Single mutations in a minibinder designed against a DinB superfamily protein

The target is a DinB superfamily protein from Bacteroidota, and the sequence used here may represent one domain of it.

Target sequence: MTTEFTQLFSRDLDRLQAEIQAFRKESNLWMTKGDIKNSAGNLCLHLMGNLRTYIGRNMGSYAYVRDRDAEFALKDIPAEIVLNQIKETKALVVATLTQMAPEDLEAPHKEEVFGYAMSNRYFLLHLLAHLSYHLGQINYLRRVLEE

Starting binder, 65 residues: QKKSMTDLLFEALASKSMKALKKFKRELKKAKLSKRVRKYFMKQYRKVAKSIRAARKMGISPGSN

Predicted starting complex, target first:
Amino acid sequence: MTTEFTQLFSRDLDRLQAEIQAFRKESNLWMTKGDIKNSAGNLCLHLMGNLRTYIGRNMGSYAYVRDRDAEFALKDIPAEIVLNQIKETKALVVATLTQMAPEDLEAPHKEEVFGYAMSNRYFLLHLLAHLSYHLGQINYLRRVLEE
Amino acid sequence: QKKSMTDLLFEALASKSMKALKKFKRELKKAKLSKRVRKYFMKQYRKVAKSIRAARKMGISPGSN
Repeated sequence: MTTEFTQLFSRDLDRLQAEIQAFRKESNLWMTKGDIKNSAGNLCLHLMGNLRTYIGRNMGSYAYVRDRDAEFALKDIPAEIVLNQIKETKALVVATLTQMAPEDLEAPHKEEVFGYAMSNRYFLLHLLAHLSYHLGQINYLRRVLEE
Repeated sequence: QKKSMTDLLFEALASKSMKALKKFKRELKKAKLSKRVRKYFMKQYRKVAKSIRAARKMGISPGSN
């Protein structure tokens, strides 16, 4: 299953790269509309912090200090920085997953994020769904802001 | 994998530590960055430094490592 997780995370992180690159106006990365509370840029920072934490740090050996509040509070980051962070996060996720032994997938996740225990395998399914969910939000927000 | 400049910034923000902020500044000096990107990170450095100073004046203990 690590091969399938590696392929799907790699695919969806490439999609995220493409969505950020598709913004014609860089300032739109940091804008919202109507009742939408989070910009595409902040959702992207959130995804990067999420994956660096739960895959890179918790399933691997990456030393990461997460600031979830900053993921939603930082604004107007140059697109070059955001795109590079996606690239680095993809490299971290792929490296972590390719080094996991099969028994590591069935082990309990180090952190009880939702108040109950789950395997690393189950949590990876959650993280993949979470990435795809926010990808869809970013895609629609871009289309609303730029069309 | 090496920590990015963004990871070092988040570390300084989360810890409110002068140690983490100094590490961020040292790595910023070494980094090969465009003028625009360097300016952005210098702005963030000054914001974090100001936040630590303000917390000390209010008697709130910032991170110390």

The site on the target includes the loop segments from Tyr62 to Asp67 and from Leu74 to Pro78, along with helical residues such as Glu26, Arg52, Ala70, Glu80 and Ile81. The binder meets it with its N-terminal loop and its first and third helices. All structures and all effects of mutation described here are computed rather than measured. Each variant is made from, and compared with, the incumbent, the best design up to that point.

Y40I replaces the binder's Tyr40, which extends from the third helix to pack against the target's Ile77, Pro78 and Ile81. In predicted binding, the starting design holds a large advantage. The variant cannot be placed on the target with confidence. Isoleucine is hydrophobic, but probably lacks the reach and flat face needed to cover this patch.

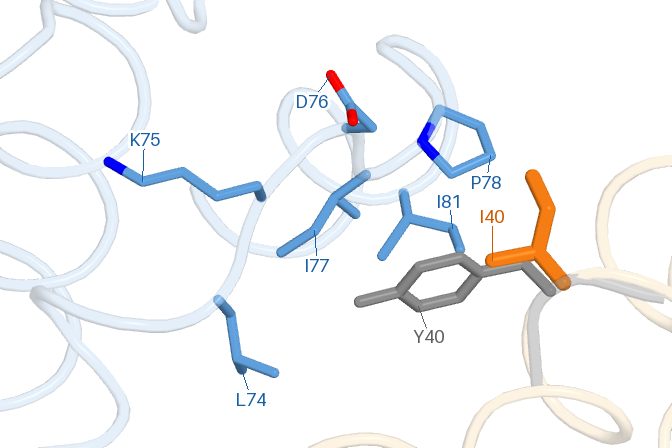
Y40I laid onto the earlier pose near the target's Ile77, Pro78 and Ile81, with the old side chain in gray, the new one in orange and target residues in blue. The close-ups each come from a single predicted structure, whose polar contacts are dashed; the text counts only contacts that most of the models share.

A14T alters the first helix, where the binder's Ala14 rests against the target's Asp67. In this model, the mutation appears to leave the binder worse at binding the target. No reliable pose emerges. Threonine may be too bulky for this close approach, and its β-branched side chain is less suited to a helix.

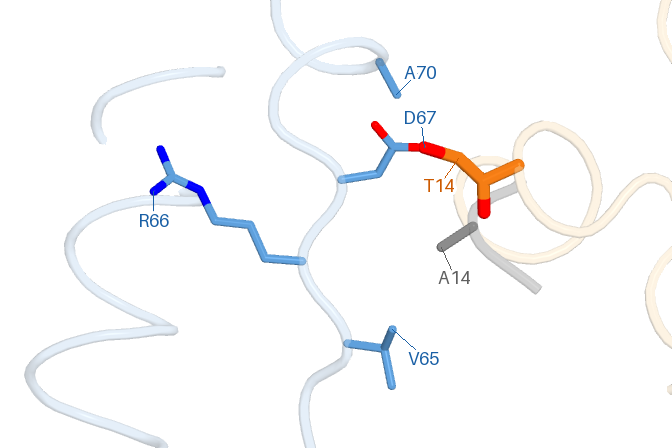
A14T beside the target's Val65, Arg66, Asp67 and Ala70.

Y40V puts valine in place of the tyrosine that lies on the target's Ile77, Pro78 and Ile81. Predicted affinity falls steeply, and the binder's placement is again uncertain. Valine is shorter still than isoleucine, which supports the inference that a compact aliphatic group cannot stand in for the ring.

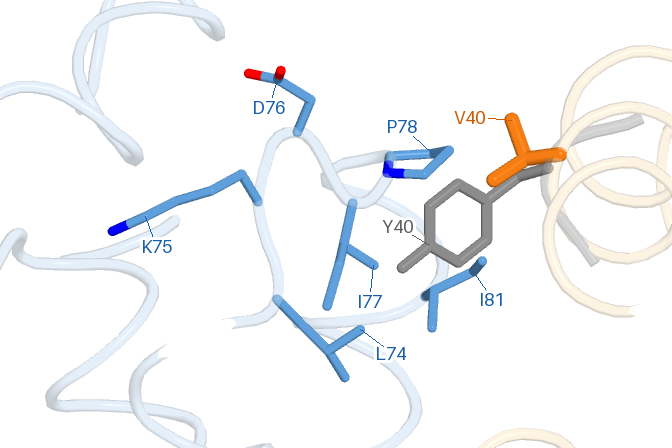
Y40V laid onto the earlier pose, with the target's Leu74 through Pro78 and Ile81.

F10H changes the binder's Phe10, which packs from the first helix against the target's Ala70, Glu71 and Leu74. After this mutation, the modelled affinity is far lower. There is no dependable pose to inspect. Histidine keeps a ring, but a smaller, more polar one, likely a poor match for the nonpolar surfaces of Ala70 and Leu74.

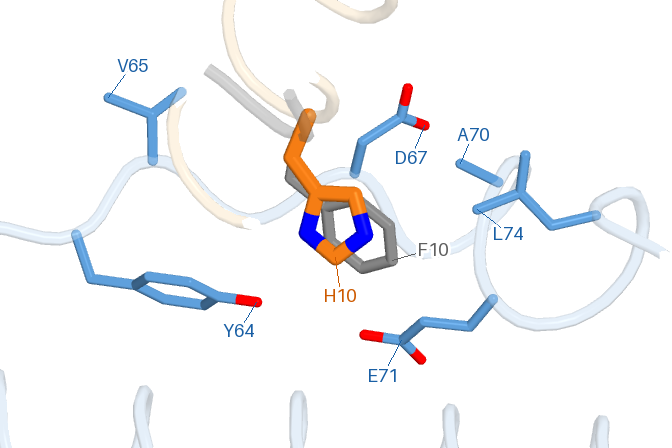
F10H among the target's Asp67, Ala70, Glu71 and Leu74.

V37S acts on the third helix, where the binder's Val37 touches the target's Glu80 and Ile81. It shifts predicted binding favorably by a wide margin, and the variant becomes the incumbent. Ser37 still packs on Ile81 and now forms a hydrogen bond with Glu80, while the binder's Asp7 gains packing against the target's Tyr62. The likely benefit is that the Glu80 carboxylate has a hydroxyl partner where it previously faced only hydrocarbon.

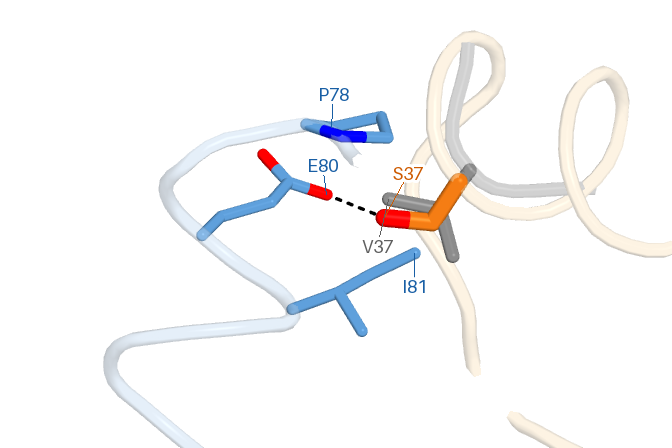
V37S with the target's Pro78, Glu80 and Ile81.

D7Y replaces the binder's Asp7, a first-helix residue that forms a salt bridge with the target's Arg52, hydrogen-bonds to Tyr62 and packs on Tyr62 and Tyr64. Its computed effect is to reduce binding greatly. The variant finds no convincing pose. Tyrosine cannot supply the negative charge that pairs with Arg52, and its ring may crowd the target's own tyrosines.

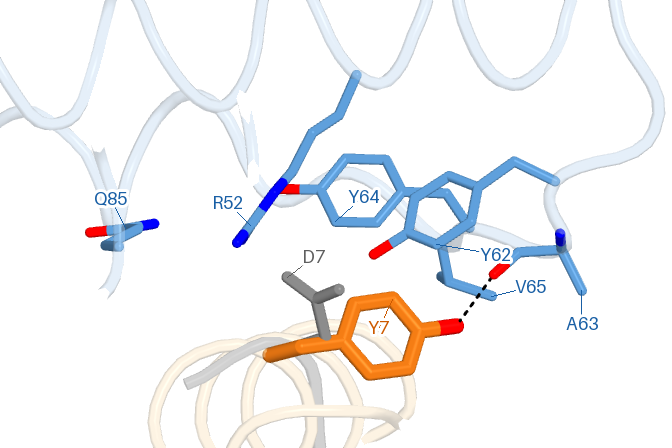
D7Y near the target's Arg52, Tyr62 and Tyr64.

K23R exchanges basic residues in the binder's second helix, where Lys23 has no consistent contact with the target. The predicted comparison with the incumbent is essentially a tie, and the mutation is not kept. Arg23 also stays clear of the target, so a swap that conserves charge presumably has little to act on.

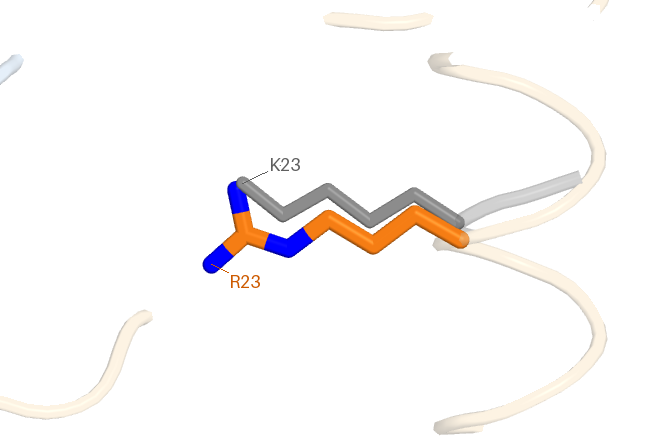
K23R, with no target residue close enough to be drawn.

F10V substitutes valine for the binder's phenyl side chain that lies on the target's Ala70, Glu71 and Leu74. In the model, the binder appears much worse at binding. Val10 touches Asp67 and Ala70 but no longer reaches Glu71 or Leu74. Elsewhere, the binder's Ser4 loses its hydrogen bond to Glu88, Asp7 its packing on Tyr62, and Glu11 its contact with Val65. Taken with the histidine result, this suggests that position 10 needs both size and hydrophobicity to seat the first helix.

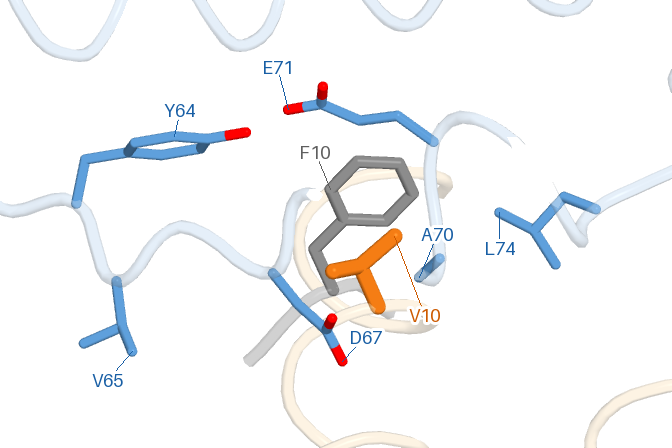
F10V with the target's Val65, Asp67, Ala70, Glu71 and Leu74.

Y40A trims to a methyl group the binder side chain that covers the target's Ile77, Pro78 and Ile81. Expected affinity drops sharply. Ala40 leaves that patch and touches Glu80 instead. The binder's Phe10 trades the target's Glu71 for Leu45, while Lys3 and Glu11 lose the target's Ala63 and Val65, respectively. Such distant changes suggest that the ring at position 40 helps orient the whole binder.

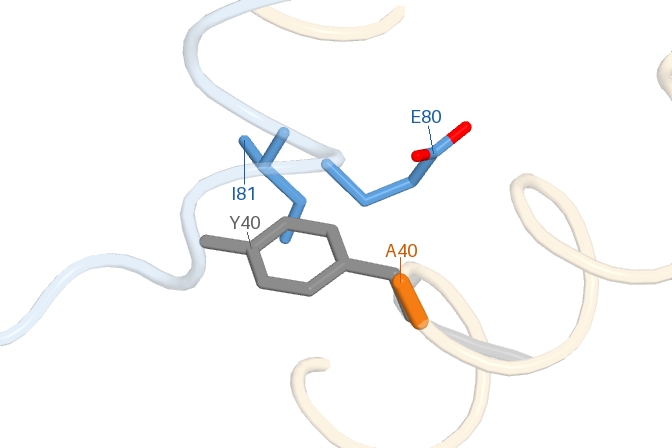
Y40A near the target's Glu80 and Ile81, with the old binder laid onto the new pose.

Y40W exchanges the same tyrosine, packed on the target's Ile77, Pro78 and Ile81, for tryptophan. Predicted affinity is higher, and this variant, which retains Ser37, becomes the incumbent. Trp40 keeps the tyrosine's packing partners, extends to Leu74 and hydrogen-bonds to the backbone of Asp76, although the binder's Thr6 loses contact with the target's Gln85. The indole probably suits this loop because it combines a broad nonpolar face with an NH donor, neither of which isoleucine, valine or alanine offers.

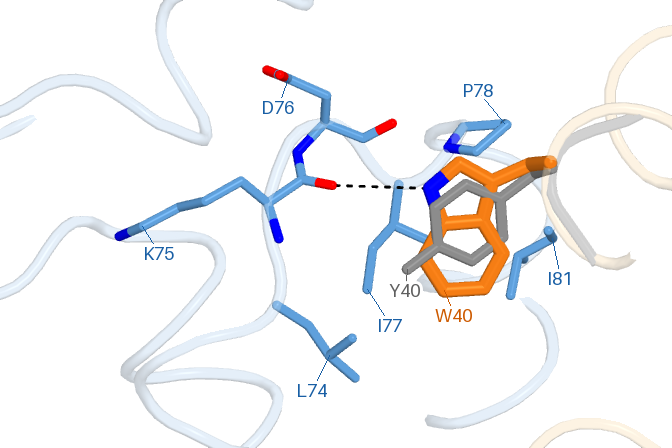
Y40W alongside the target's Leu74, Asp76, Ile77, Pro78 and Ile81.

F41L changes the next residue of the third helix, Phe41, which packs on the target's Ile81. Placed in the incumbent, it leaves computed binding about where it was and is not carried forward. Leu41 maintains the contact with Ile81, though the binder's Trp40 loses its own. An aromatic ring seems unnecessary here.

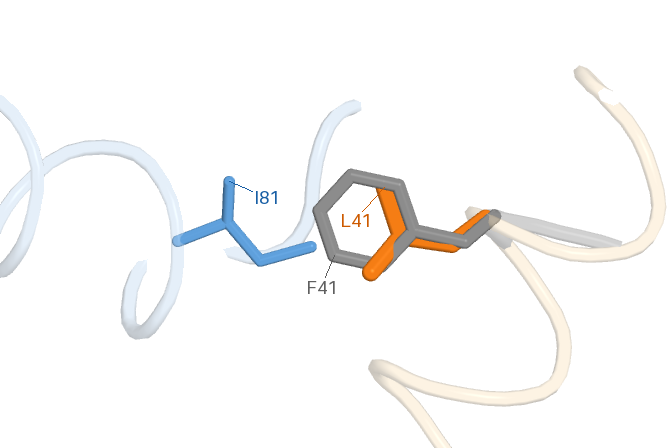
F41L next to the target's Ile81.

F41M puts methionine in place of that phenylalanine, opposite the target's Ile81. Relative to the incumbent, it does essentially nothing to predicted binding, and Phe41 stays. Met41 also packs on Ile81, while the binder's Lys3 loses a hydrogen bond to the backbone of the target's Ala63. The position appears to accept fairly large hydrophobic side chains of different shapes.

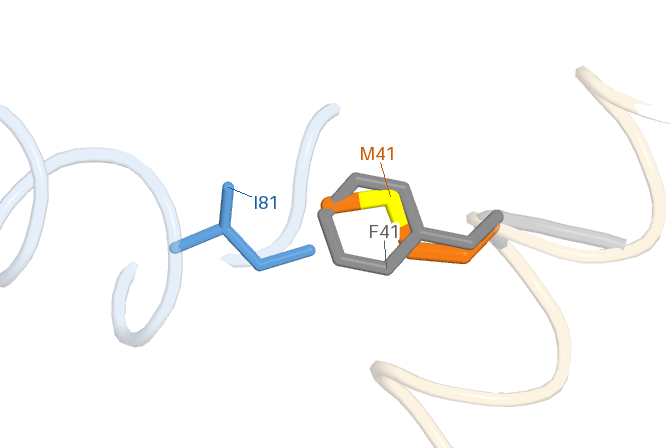
F41M next to the target's Ile81.

Q44F lies further along the third helix, where the binder's Gln44 only grazes the target's Leu74. In modelled binding, the advantage goes to the incumbent. Phe44 makes no lasting target contact, and the binder's Ala14 loses its packing on the target's Asp67. The ring thus adds no interface and may disturb the placement of the first helix.

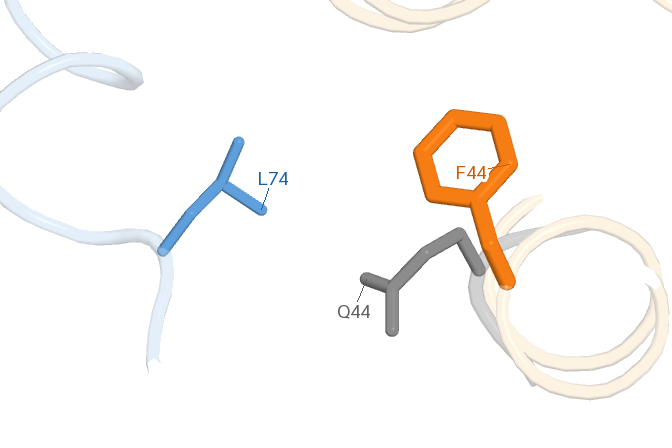
Q44F near the target's Leu74.

E11D shortens the binder's Glu11, which packs from the first helix on the target's Val65. In this model, the variant appears to bind less well. Asp11 retains the charge but only brushes Val65, suggesting that glutamate's extra methylene is needed to reach it.

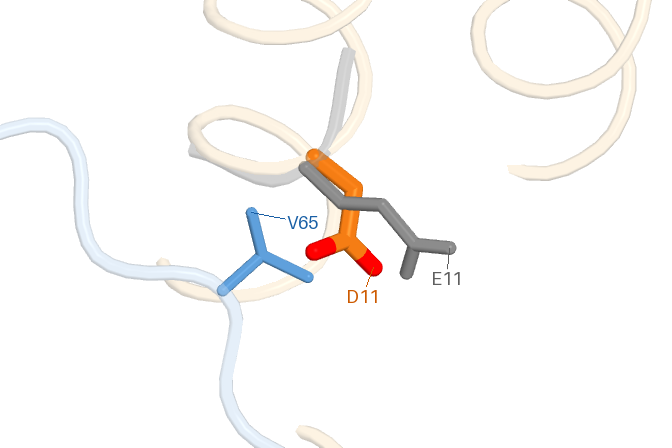
E11D opposite the target's Val65.

R36W replaces the binder's Arg36, a third-helix residue that forms a salt bridge with the target's Glu26 and packs on Pro78. With this mutation, predicted affinity slips. Trp36 has no salt bridge and scarcely meets Pro78. Arginine probably fits because its flexible stem can lie on the proline while its charged tip reaches the glutamate.

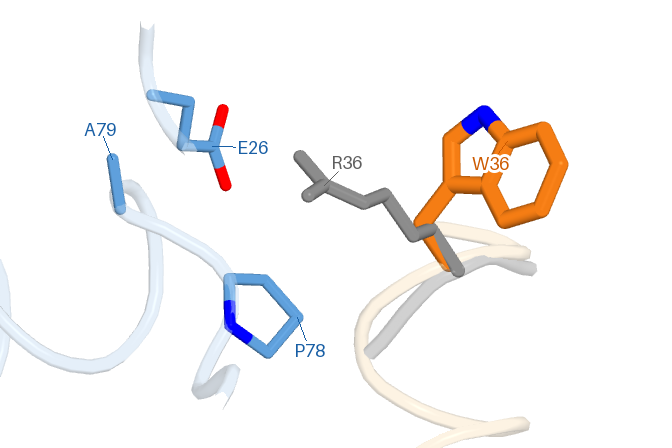
R36W with the target's Glu26, Pro78 and Ala79.

E11M gives the binder a long, uncharged side chain where Glu11 rests on the target's Val65. The computed affinity is lower. Met11 makes only marginal contact with Val65, and the binder's Lys3 and Phe10 lose their packing on the target's Ala63 and Asp67, respectively. Length alone does not seem sufficient at this position.

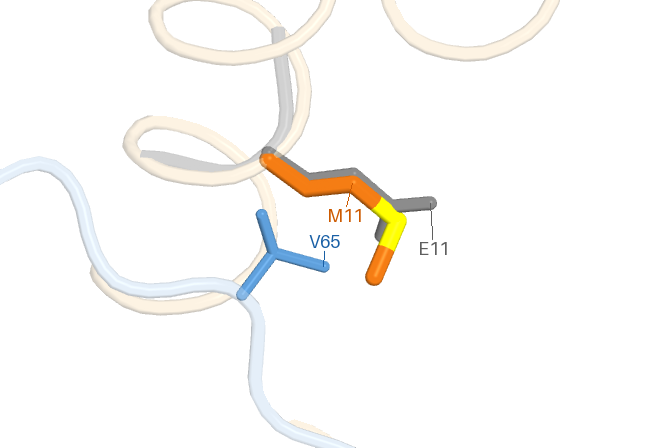
E11M opposite the target's Val65.

M42R introduces a positive charge at the binder's Met42, a third-helix residue with no persistent target contact. It leaves predicted binding roughly unchanged and is not adopted. Arg42 likewise fails to engage the target, which probably accounts for the tolerance.

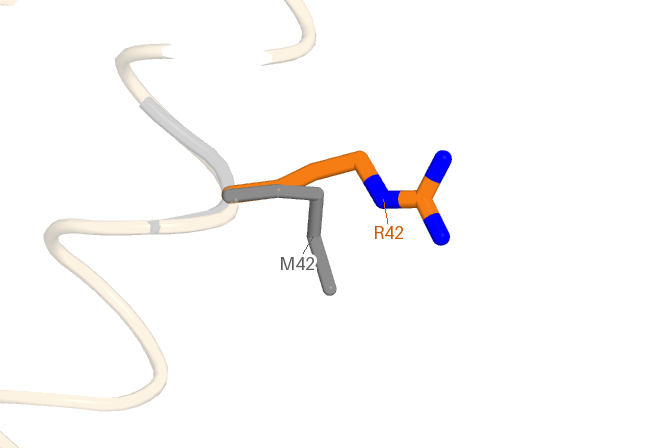
M42R, with no target residue near enough to be shown.

E11I places a β-branched hydrophobic residue where the binder's Glu11 meets the target's Val65. Its predicted effect is a large reduction in binding. Ile11 still packs on Val65 and the binder's Asp7 gains packing on Arg52, but the neighboring Phe10 loses the target's Asp67 and Ala70. Touching Val65 is therefore not enough, and branching may shift the helix in a way that unseats Phe10. The contacts do not fully explain why glutamate outperforms aspartate, methionine and isoleucine alike.

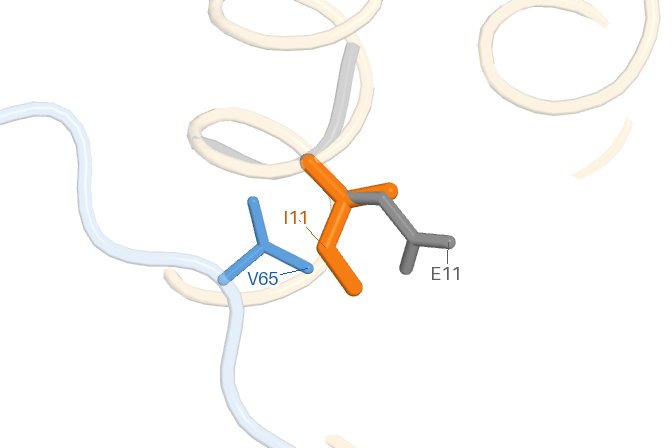
E11I opposite the target's Val65.

The best design overall carries V37S and Y40W. It is predicted to bind far better than the starting design, and its interface is modelled with confidence.

Final binder: QKKSMTDLLFEALASKSMKALKKFKRELKKAKLSKRSRKWFMKQYRKVAKSIRAARKMGISPGSN

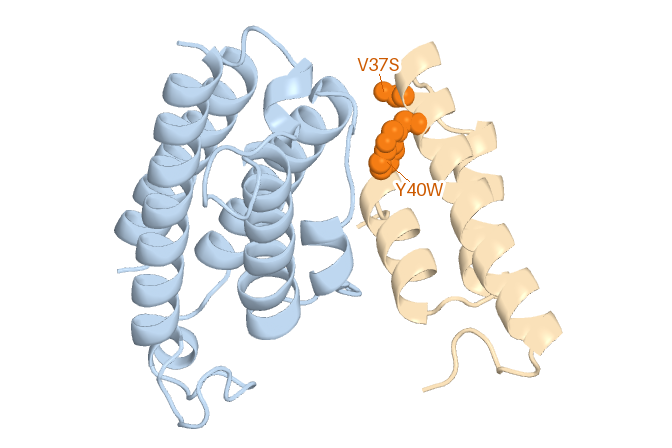
The final complex, with the target in pale blue, the binder in pale orange and the side chains that differ from the start as orange spheres.

Against this target, the predictions favor a large aromatic residue on each contacting helix of the binder. Phe10 covers the target's Asp67, Ala70, Glu71 and Leu74, while Trp40 spans Leu74, Ile77, Pro78 and Ile81 and hydrogen-bonds to the Asp76 backbone. Around these, they favor complementary polar groups on the binder: an acid at position 7 for the target's Arg52 and Tyr62, arginine at 36 for Glu26, and a small hydroxyl-bearing side chain at 37 for Glu80. Of the residues tried, glutamate is preferred at binder position 11 and alanine at 14. Position 41 accepts phenylalanine, leucine or methionine against the target's Ile81, and positions 23 and 42, outside the interface, tolerate arginine. The predictions argue against smaller side chains at 10 or 40, β-branched residues at 11 or 14, and aromatic rings at 7, 36 or 44.